# Mutating an antibody Fv against an acyltransferase

The target is an acyltransferase from Pseudoprevotella muciniphila.

Target sequence: MRCRIDYSGGLEIGQGTHIAWGTYIITHTHGYDHNNAPEPCPLRIGKNVFIGAKVIITPNVATIGDNAMIGTGSVVTKDVPENAVVAGNPARIIKYRELS

Starting Fv, numbered sequentially along each chain: VH: QVQLVQSGAEVKKPGSSVKVSCKASGGSLKYSYISWVRQAPGQGLEWMGWILLLDGDTNYAQKFQGRVIITADESSNTAYMELNSLKSEDTAVYYCAKMRQIREGGILELGGNGFGIWGQGTMVTVSS VL: DIVLTQTPLSLPVSLGDQASISCRSSQSLVDSEGINYLHWYLQKPGQSPKLLIYKASNRFSGVPDRFSGSGSGTDFTLKISRVEAEDLGVYFCSQDILNQPYTFGAGTKLELK

A model of the two together, with the target as the first chain:
Amino acid sequence: MRCRIDYSGGLEIGQGTHIAWGTYIITHTHGYDHNNAPEPCPLRIGKNVFIGAKVIITPNVATIGDNAMIGTGSVVTKDVPENAVVAGNPARIIKYRELS
Amino acid sequence: QVQLVQSGAEVKKPGSSVKVSCKASGGSLKYSYISWVRQAPGQGLEWMGWILLLDGDTNYAQKFQGRVIITADESSNTAYMELNSLKSEDTAVYYCAKMRQIREGGILELGGNGFGIWGQGTMVTVSS
Amino acid sequence: DIVLTQTPLSLPVSLGDQASISCRSSQSLVDSEGINYLHWYLQKPGQSPKLLIYKASNRFSGVPDRFSGSGSGTDFTLKISRVEAEDLGVYFCSQDILNQPYTFGAGTKLELK
Repeated sequence: MRCRIDYSGGLEIGQGTHIAWGTYIITHTHGYDHNNAPEPCPLRIGKNVFIGAKVIITPNVATIGDNAMIGTGSVVTKDVPENAVVAGNPARIIKYRELS
Repeated sequence: QVQLVQSGAEVKKPGSSVKVSCKASGGSLKYSYISWVRQAPGQGLEWMGWILLLDGDTNYAQKFQGRVIITADESSNTAYMELNSLKSEDTAVYYCAKMRQIREGGILELGGNGFGIWGQGTMVTVSS
Repeated sequence: DIVLTQTPLSLPVSLGDQASISCRSSQSLVDSEGINYLHWYLQKPGQSPKLLIYKASNRFSGVPDRFSGSGSGTDFTLKISRVEAEDLGVYFCSQDILNQPYTFGAGTKLELK
């Protein structure tokens, strides 16, 4: 099994980041009109991020901060702060990693 | 220790709105989920929604979607619940409740641990 | 929404009795790590609810050891080994599992015979 990664709109992935199998990343949108050309929605994923299996990252996500964790099966619909652990559909912050 | 103090009782007419405040003392609510839960006289507890003060994210029970607005002001350490288009069946005690946090092993858990701290409740009476 | 069904709805007791209250969930409350997102509260007359048991079986700080919780998945039980006058009131189960609106059971009134 493999990830489905749309990098056409721009995608940066920081060092040490791990993405588990079956995850979909989407970096473009058509807006609300099906006939529109794709619009880029660039995404920056920080360093040492862990993205669980079968995660969906929607185009309106611009950043996933350093040391974030995204739980398996989550649907990420907004930016994830650094050190946050998110889970669910839609994903919400459930924990913070206190890395100091 | 965090304590939650709510605004005073209110008497409202049908069709109006009410806004209840929930102010914390003894600690910051920044990383806290605050829920609003109501209890009609002689009845059980009914969850209305939550807010995370950190980013203002909210989630509402479907029954209240479109009528409830939950907000917060981090600088004043206060959460608010506004219920619009009041009906007589909205007569209830309204509680704010803080989701219990657990700090363990370098991890701060924000939810899934029940409501550890409750406000004193605010009676809202809707009558003509 | 997840429905929590409590039985009995009224539980008459004498002081010193053992009491047992059931909460059954319409959907499983256990996650892949074995954690149950089921909690118990006591509401005394005129007071806010107070947390007793969290995650099915863990006593909250200051809760006497005569209170115990058990169960997993869909079936949960709260037990009081020797009922004292201060234990009288209405007991609620609740759930806060991920991806679901939070819900409460209808309550069990623990009252003197």

All structures and binding outcomes here are computed, not measured.

## Round 1: heavy E109I and G111W

What happens when CDR-H3 gains two hydrophobic side chains?

Prediction: Heavy E109I with G111W strengthens predicted binding, and the pair becomes part of the baseline. Like the glutamate before it, heavy I109 rests against target K95. Heavy W111 covers target I94, which glycine hardly reached. Burying that nonpolar surface may outweigh the packing lost between heavy L110 and target I93 and between light L98 and target G88, though neither mutation is tested alone.

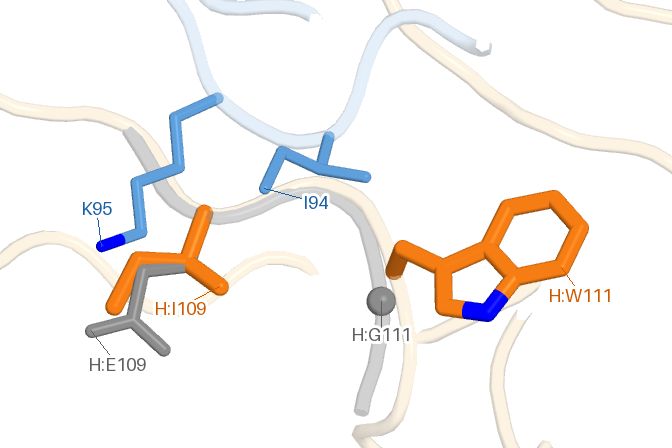
Heavy E109I and G111W beside target I94 and K95, with old side chains gray, new ones orange and target residues blue. Dashes in these pictures mark polar contacts in a single prediction; only those that persist from model to model count as bonds in the text.

## Round 2: heavy Y31D

How does aspartate compare with tyrosine at this CDR-H1 position?

Prediction: Heavy Y31D makes predicted binding weaker, so tyrosine stays. Its ring lies against target Y96, which aspartate only grazes. Heavy L110 picks up contact with that target residue, but a short, charged side chain seems a poor replacement for aromatic packing.

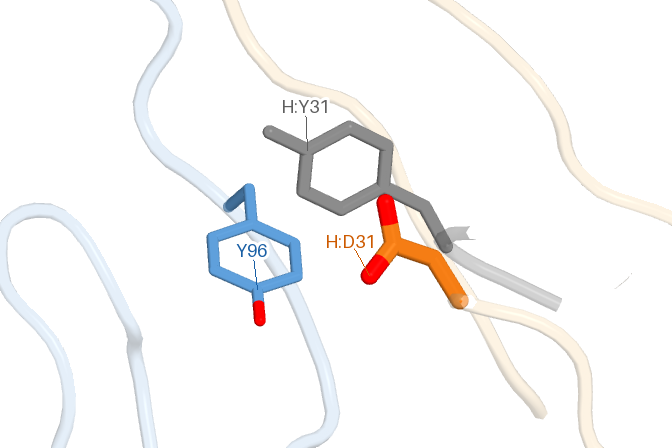
Heavy Y31D beside target Y96.

## Round 3: heavy I107V and light N99L

What follows from valine in CDR-H3 and leucine in CDR-L3?

Prediction: With heavy I107V and light N99L, predicted binding is weaker, and the baseline stands. The shorter valine keeps target K95 but no longer reaches target R97. Leucine still lies along target G88 and N89, but cannot make asparagine's hydrogen bonds to the backbone of target N89 and P90. Either loss could be responsible.

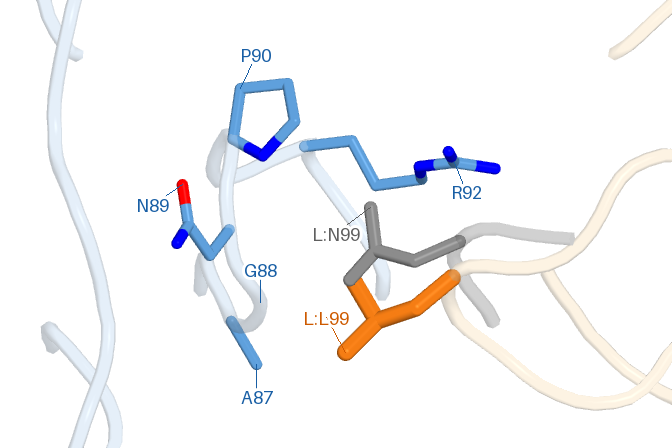
Light N99L with target A87, G88, N89, P90 and R92.

## Round 4: heavy D57P and N59D

How does CDR-H2 respond to a proline and a relocated acid?

Prediction: Heavy D57P and N59D leave predicted binding far weaker and are discarded. In the baseline, heavy D57 forms a salt bridge with target K78, and heavy N59 skims target R92. The variant cannot be placed reliably on the target, so its contacts are unknown. Proline might distort the loop.

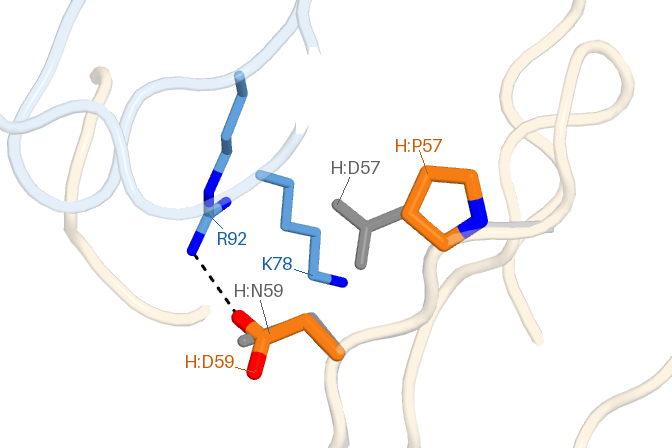
Heavy D57P and N59D with target K78 and R92.

## Round 5: heavy L54W and L110F

What if two leucines become aromatic?

Prediction: Heavy L54W plus L110F gives much weaker predicted binding, and both leucines stay. Heavy L54, in CDR-H2, only brushes target P81 and I93. Heavy L110, in CDR-H3, sits against target I94 and K95 and hydrogen-bonds to the former, backbone to backbone. Larger rings may crowd these sites, but the variant yields no dependable complex to confirm this.

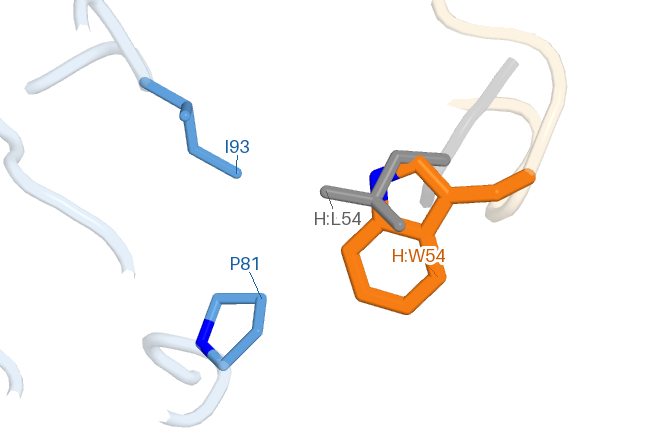
Heavy L54W near target P81 and I93, with the variant laid onto the baseline's pose.

## Round 6: heavy I107M and light Y102I

What comes of methionine in CDR-H3 and isoleucine in CDR-L3?

Prediction: Heavy I107M and light Y102I make predicted binding stronger, and both join the baseline. Isoleucine at heavy 107 touches target K95 and R97, whereas methionine touches target V85 and R97, perhaps because its flexible chain reaches farther. Light 102 has no lasting target contact before or after. Elsewhere, heavy Y33 gains a hydrogen bond to target R92, and heavy L54 settles against target Y96. The mutations' contributions cannot be separated.

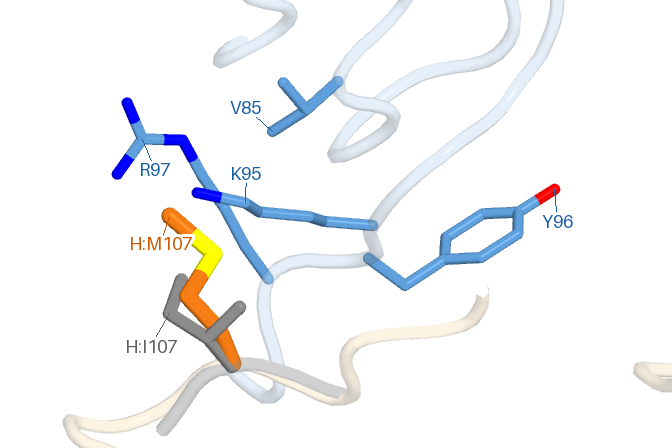
Heavy I107M with target V85, K95, Y96 and R97.

## Round 7: heavy M107I and W111P

What if CDR-H3 regains its isoleucine and takes on a proline?

Prediction: Under heavy M107I and W111P, predicted binding is far weaker, so neither is kept. The mutations remove the methionine on target V85 and R97 and the tryptophan on target R92 and I94, and no trustworthy binding arrangement emerges. Since earlier baselines tolerate heavy I107, proline is the likelier cause, possibly through lost packing or a constrained backbone.

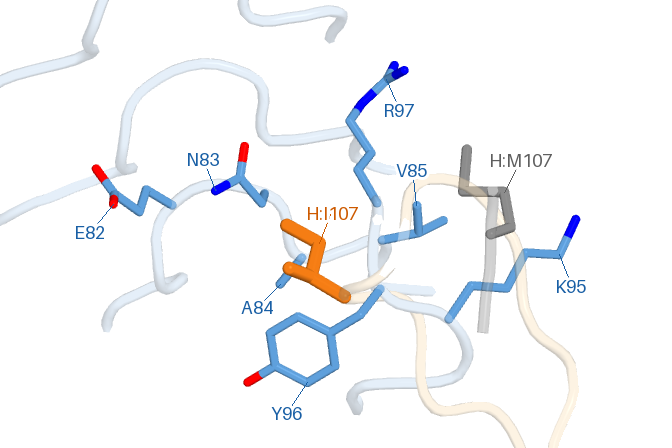
Heavy M107I near target V85, K95 and R97, with the variant laid onto the baseline's pose.

## Round 8: heavy Y33Q and G106T

How do glutamine in CDR-H1 and threonine in CDR-H3 fare?

Prediction: Heavy Y33Q with G106T weakens predicted binding sharply, and the baseline holds. Tyrosine lies against target R92 and hydrogen-bonds to it and to the backbone of target I93; glutamine makes no persistent contact. Heavy 106 keeps its backbone hydrogen bond with target E98. Heavy W111 loses target R92, while CDR-H2 gains packing on target I93 and K78. The contacts point toward the missing tyrosine, although replacing glycine could also strain the loop.

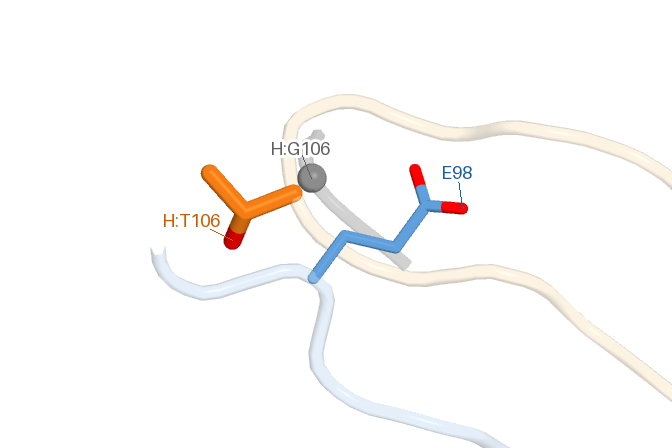
Heavy G106T beside target E98.

## Round 9: heavy R103M

What is the effect of a neutral side chain in place of this CDR-H3 arginine?

Prediction: Heavy R103M gives weaker predicted binding and is dropped. Arginine rests on target E98 and forms a salt bridge with it, while methionine finds no stable partner. Positive charge probably holds this side chain to the target.

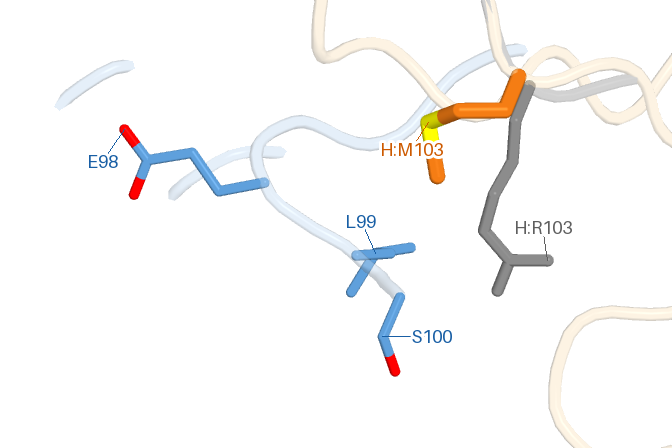
Heavy R103M with target E98, L99 and S100.

## Round 10: heavy L54V and D57S

What do smaller side chains do in CDR-H2?

Prediction: Heavy L54V and D57S leave predicted binding about the same and are not adopted. Valine trades leucine's packing on target Y96 for glancing contact with target I93 and Y96. Serine gives up the salt bridge to target K78. New packing of heavy L110 on target Y96 may compensate, or the lost contacts may matter little. This suggests that losing the salt bridge does not by itself explain round 4.

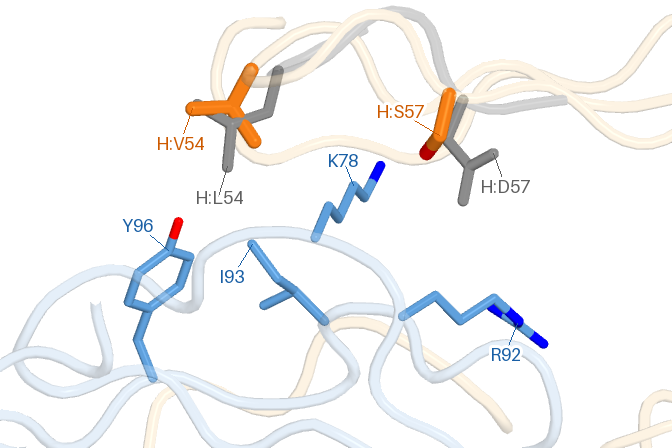
Heavy L54V and D57S with target K78, R92, I93 and Y96.

## Round 11: heavy M107R and L108Y

How does the target receive arginine and tyrosine in CDR-H3?

Prediction: Heavy M107R and L108Y produce far weaker predicted binding, leaving the baseline in place. Arginine still touches target R97 but loses target V85, and its positive charge near target K95 and R97 is likely repelled. Tyrosine preserves the backbone hydrogen bond with target Y96 but lacks leucine's packing on target E98. Both mutations may contribute.

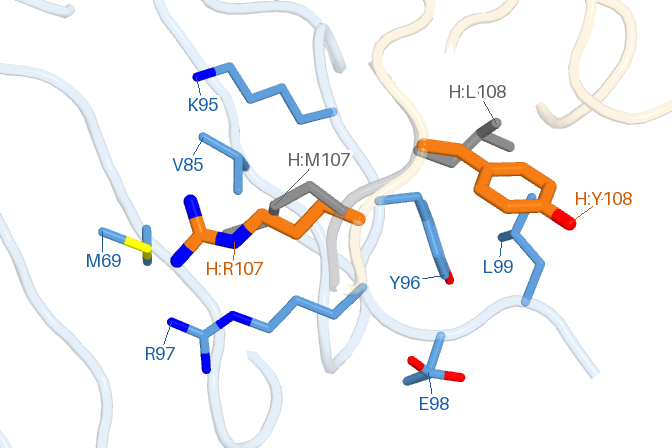
Heavy M107R and L108Y with target V85, K95, Y96, R97 and E98.

## Round 12: heavy D55N and W111F

What results from conservative swaps in CDR-H2 and CDR-H3?

Prediction: After heavy D55N and W111F, predicted binding is weaker, and both are set aside. Asparagine loses aspartate's salt bridge to target K78 and merely skims target I93. Phenylalanine hardly reaches target I94, whereas tryptophan covers both it and target R92. Heavy Y33 also loses its hydrogen bond to target R92, though heavy D57 gains packing on target K78. Lost charge, a smaller ring or both could explain the result.

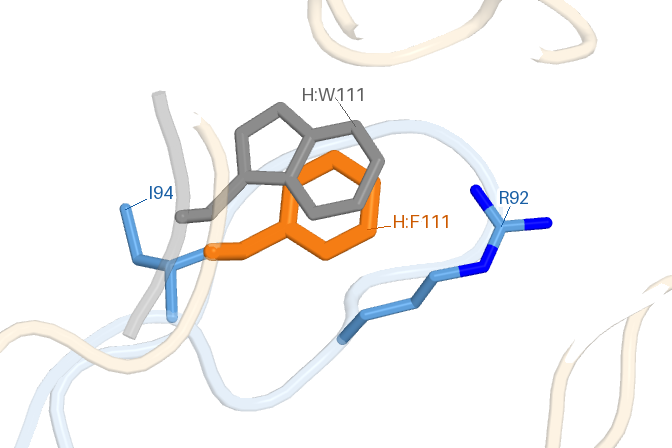
Heavy W111F beside target R92 and I94.

## Round 13: heavy L110V

What happens when this CDR-H3 leucine becomes valine?

Prediction: Heavy L110V yields stronger predicted binding and enters the baseline. Valine retains the packing and backbone hydrogen bond with target I94 and adds contact with target I93 and Y96. Its beta-branched shape favors an extended backbone, which may suit pairing with this target strand. Nearby, heavy D57 gains a salt bridge to target R92, and light L98 meets target R92 and I94. Heavy Y33 and W111 lose their hold on target R92.

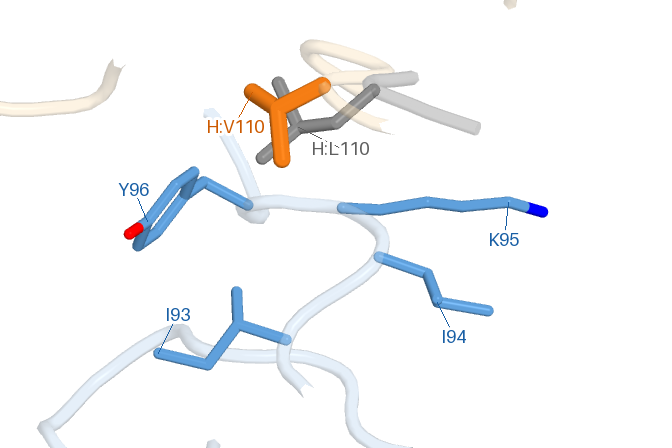
Heavy L110V with target I93, I94, K95 and Y96.

## Round 14: heavy L108Q and light N99L

What if CDR-H3 gains an amide while CDR-L3 gives one up?

Prediction: Heavy L108Q and light N99L make predicted binding much weaker, so the baseline remains. Glutamine keeps the backbone hydrogen bond with target Y96 but loses packing on target Y96 and E98. Light L99 touches target G88, N89 and now R92, yet again forfeits the hydrogen bonds to the backbone of target N89 and P90. Each site may be getting unsuitable chemistry, though neither mutation is isolated.

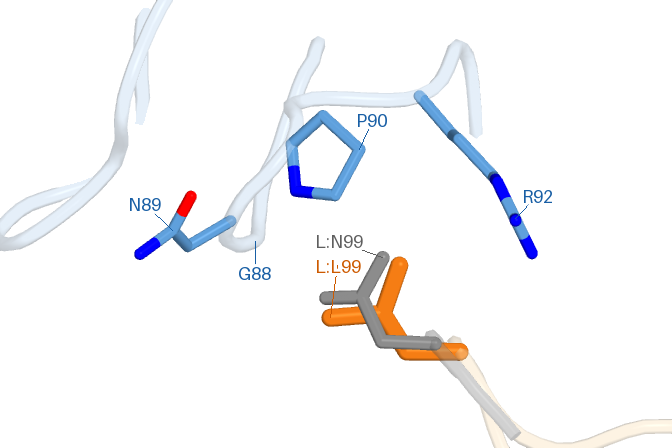
Light N99L with target G88, N89, P90 and R92.

## The design with heavy I107M, E109I, L110V, G111W and light Y102I

The round 13 baseline is the best overall, with far stronger predicted binding than the starting Fv and a confidently modelled interface.

Final sequence: VH: QVQLVQSGAEVKKPGSSVKVSCKASGGSLKYSYISWVRQAPGQGLEWMGWILLLDGDTNYAQKFQGRVIITADESSNTAYMELNSLKSEDTAVYYCAKMRQIREGGMLIVWGNGFGIWGQGTMVTVSS VL: DIVLTQTPLSLPVSLGDQASISCRSSQSLVDSEGINYLHWYLQKPGQSPKLLIYKASNRFSGVPDRFSGSGSGTDFTLKISRVEAEDLGVYFCSQDILNQPITFGAGTKLELK

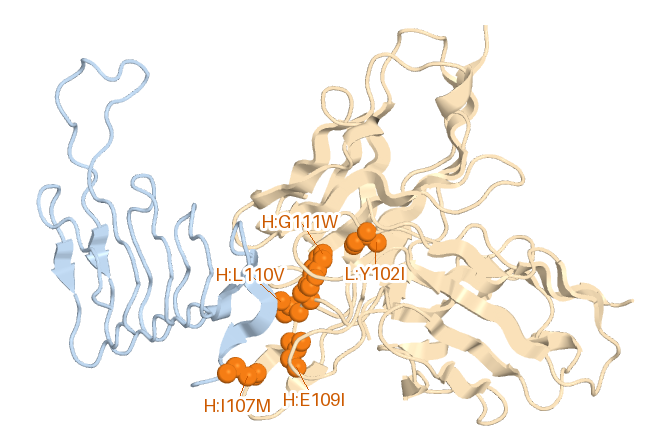
The whole final complex, with the target pale blue, the binder pale orange and side chains that differ from the start as orange spheres.

## What this target wants from a binder

The predictions favor a CDR-H3 whose backbone pairs with target I94, Y96 and E98 through heavy 110, 108 and 106. They prefer hydrophobic side chains along this stretch: heavy M107 on target V85 and R97, heavy L108 on target Y96 and E98, heavy I109 on target K95, compact heavy V110 on target I93, I94 and Y96, and broad heavy W111 on target I94. Of these, only the valine's benefit is isolated.

Around that core, they favor an aromatic ring at heavy 31 for target Y96 and a positive charge at heavy 103 for target E98. Paired mutations also suggest keeping heavy Y33 and light N99, which hydrogen-bond to the target backbone. An acid in CDR-H2 suits target K78, although heavy D57 appears replaceable in round 10.

On the evidence of paired mutations, the predictions disfavor positive charge at heavy 107, proline at heavy 57 or 111, bulky rings at heavy 54 or 110, glutamine or tyrosine at heavy 108, and smaller side chains at heavy 107 or 111.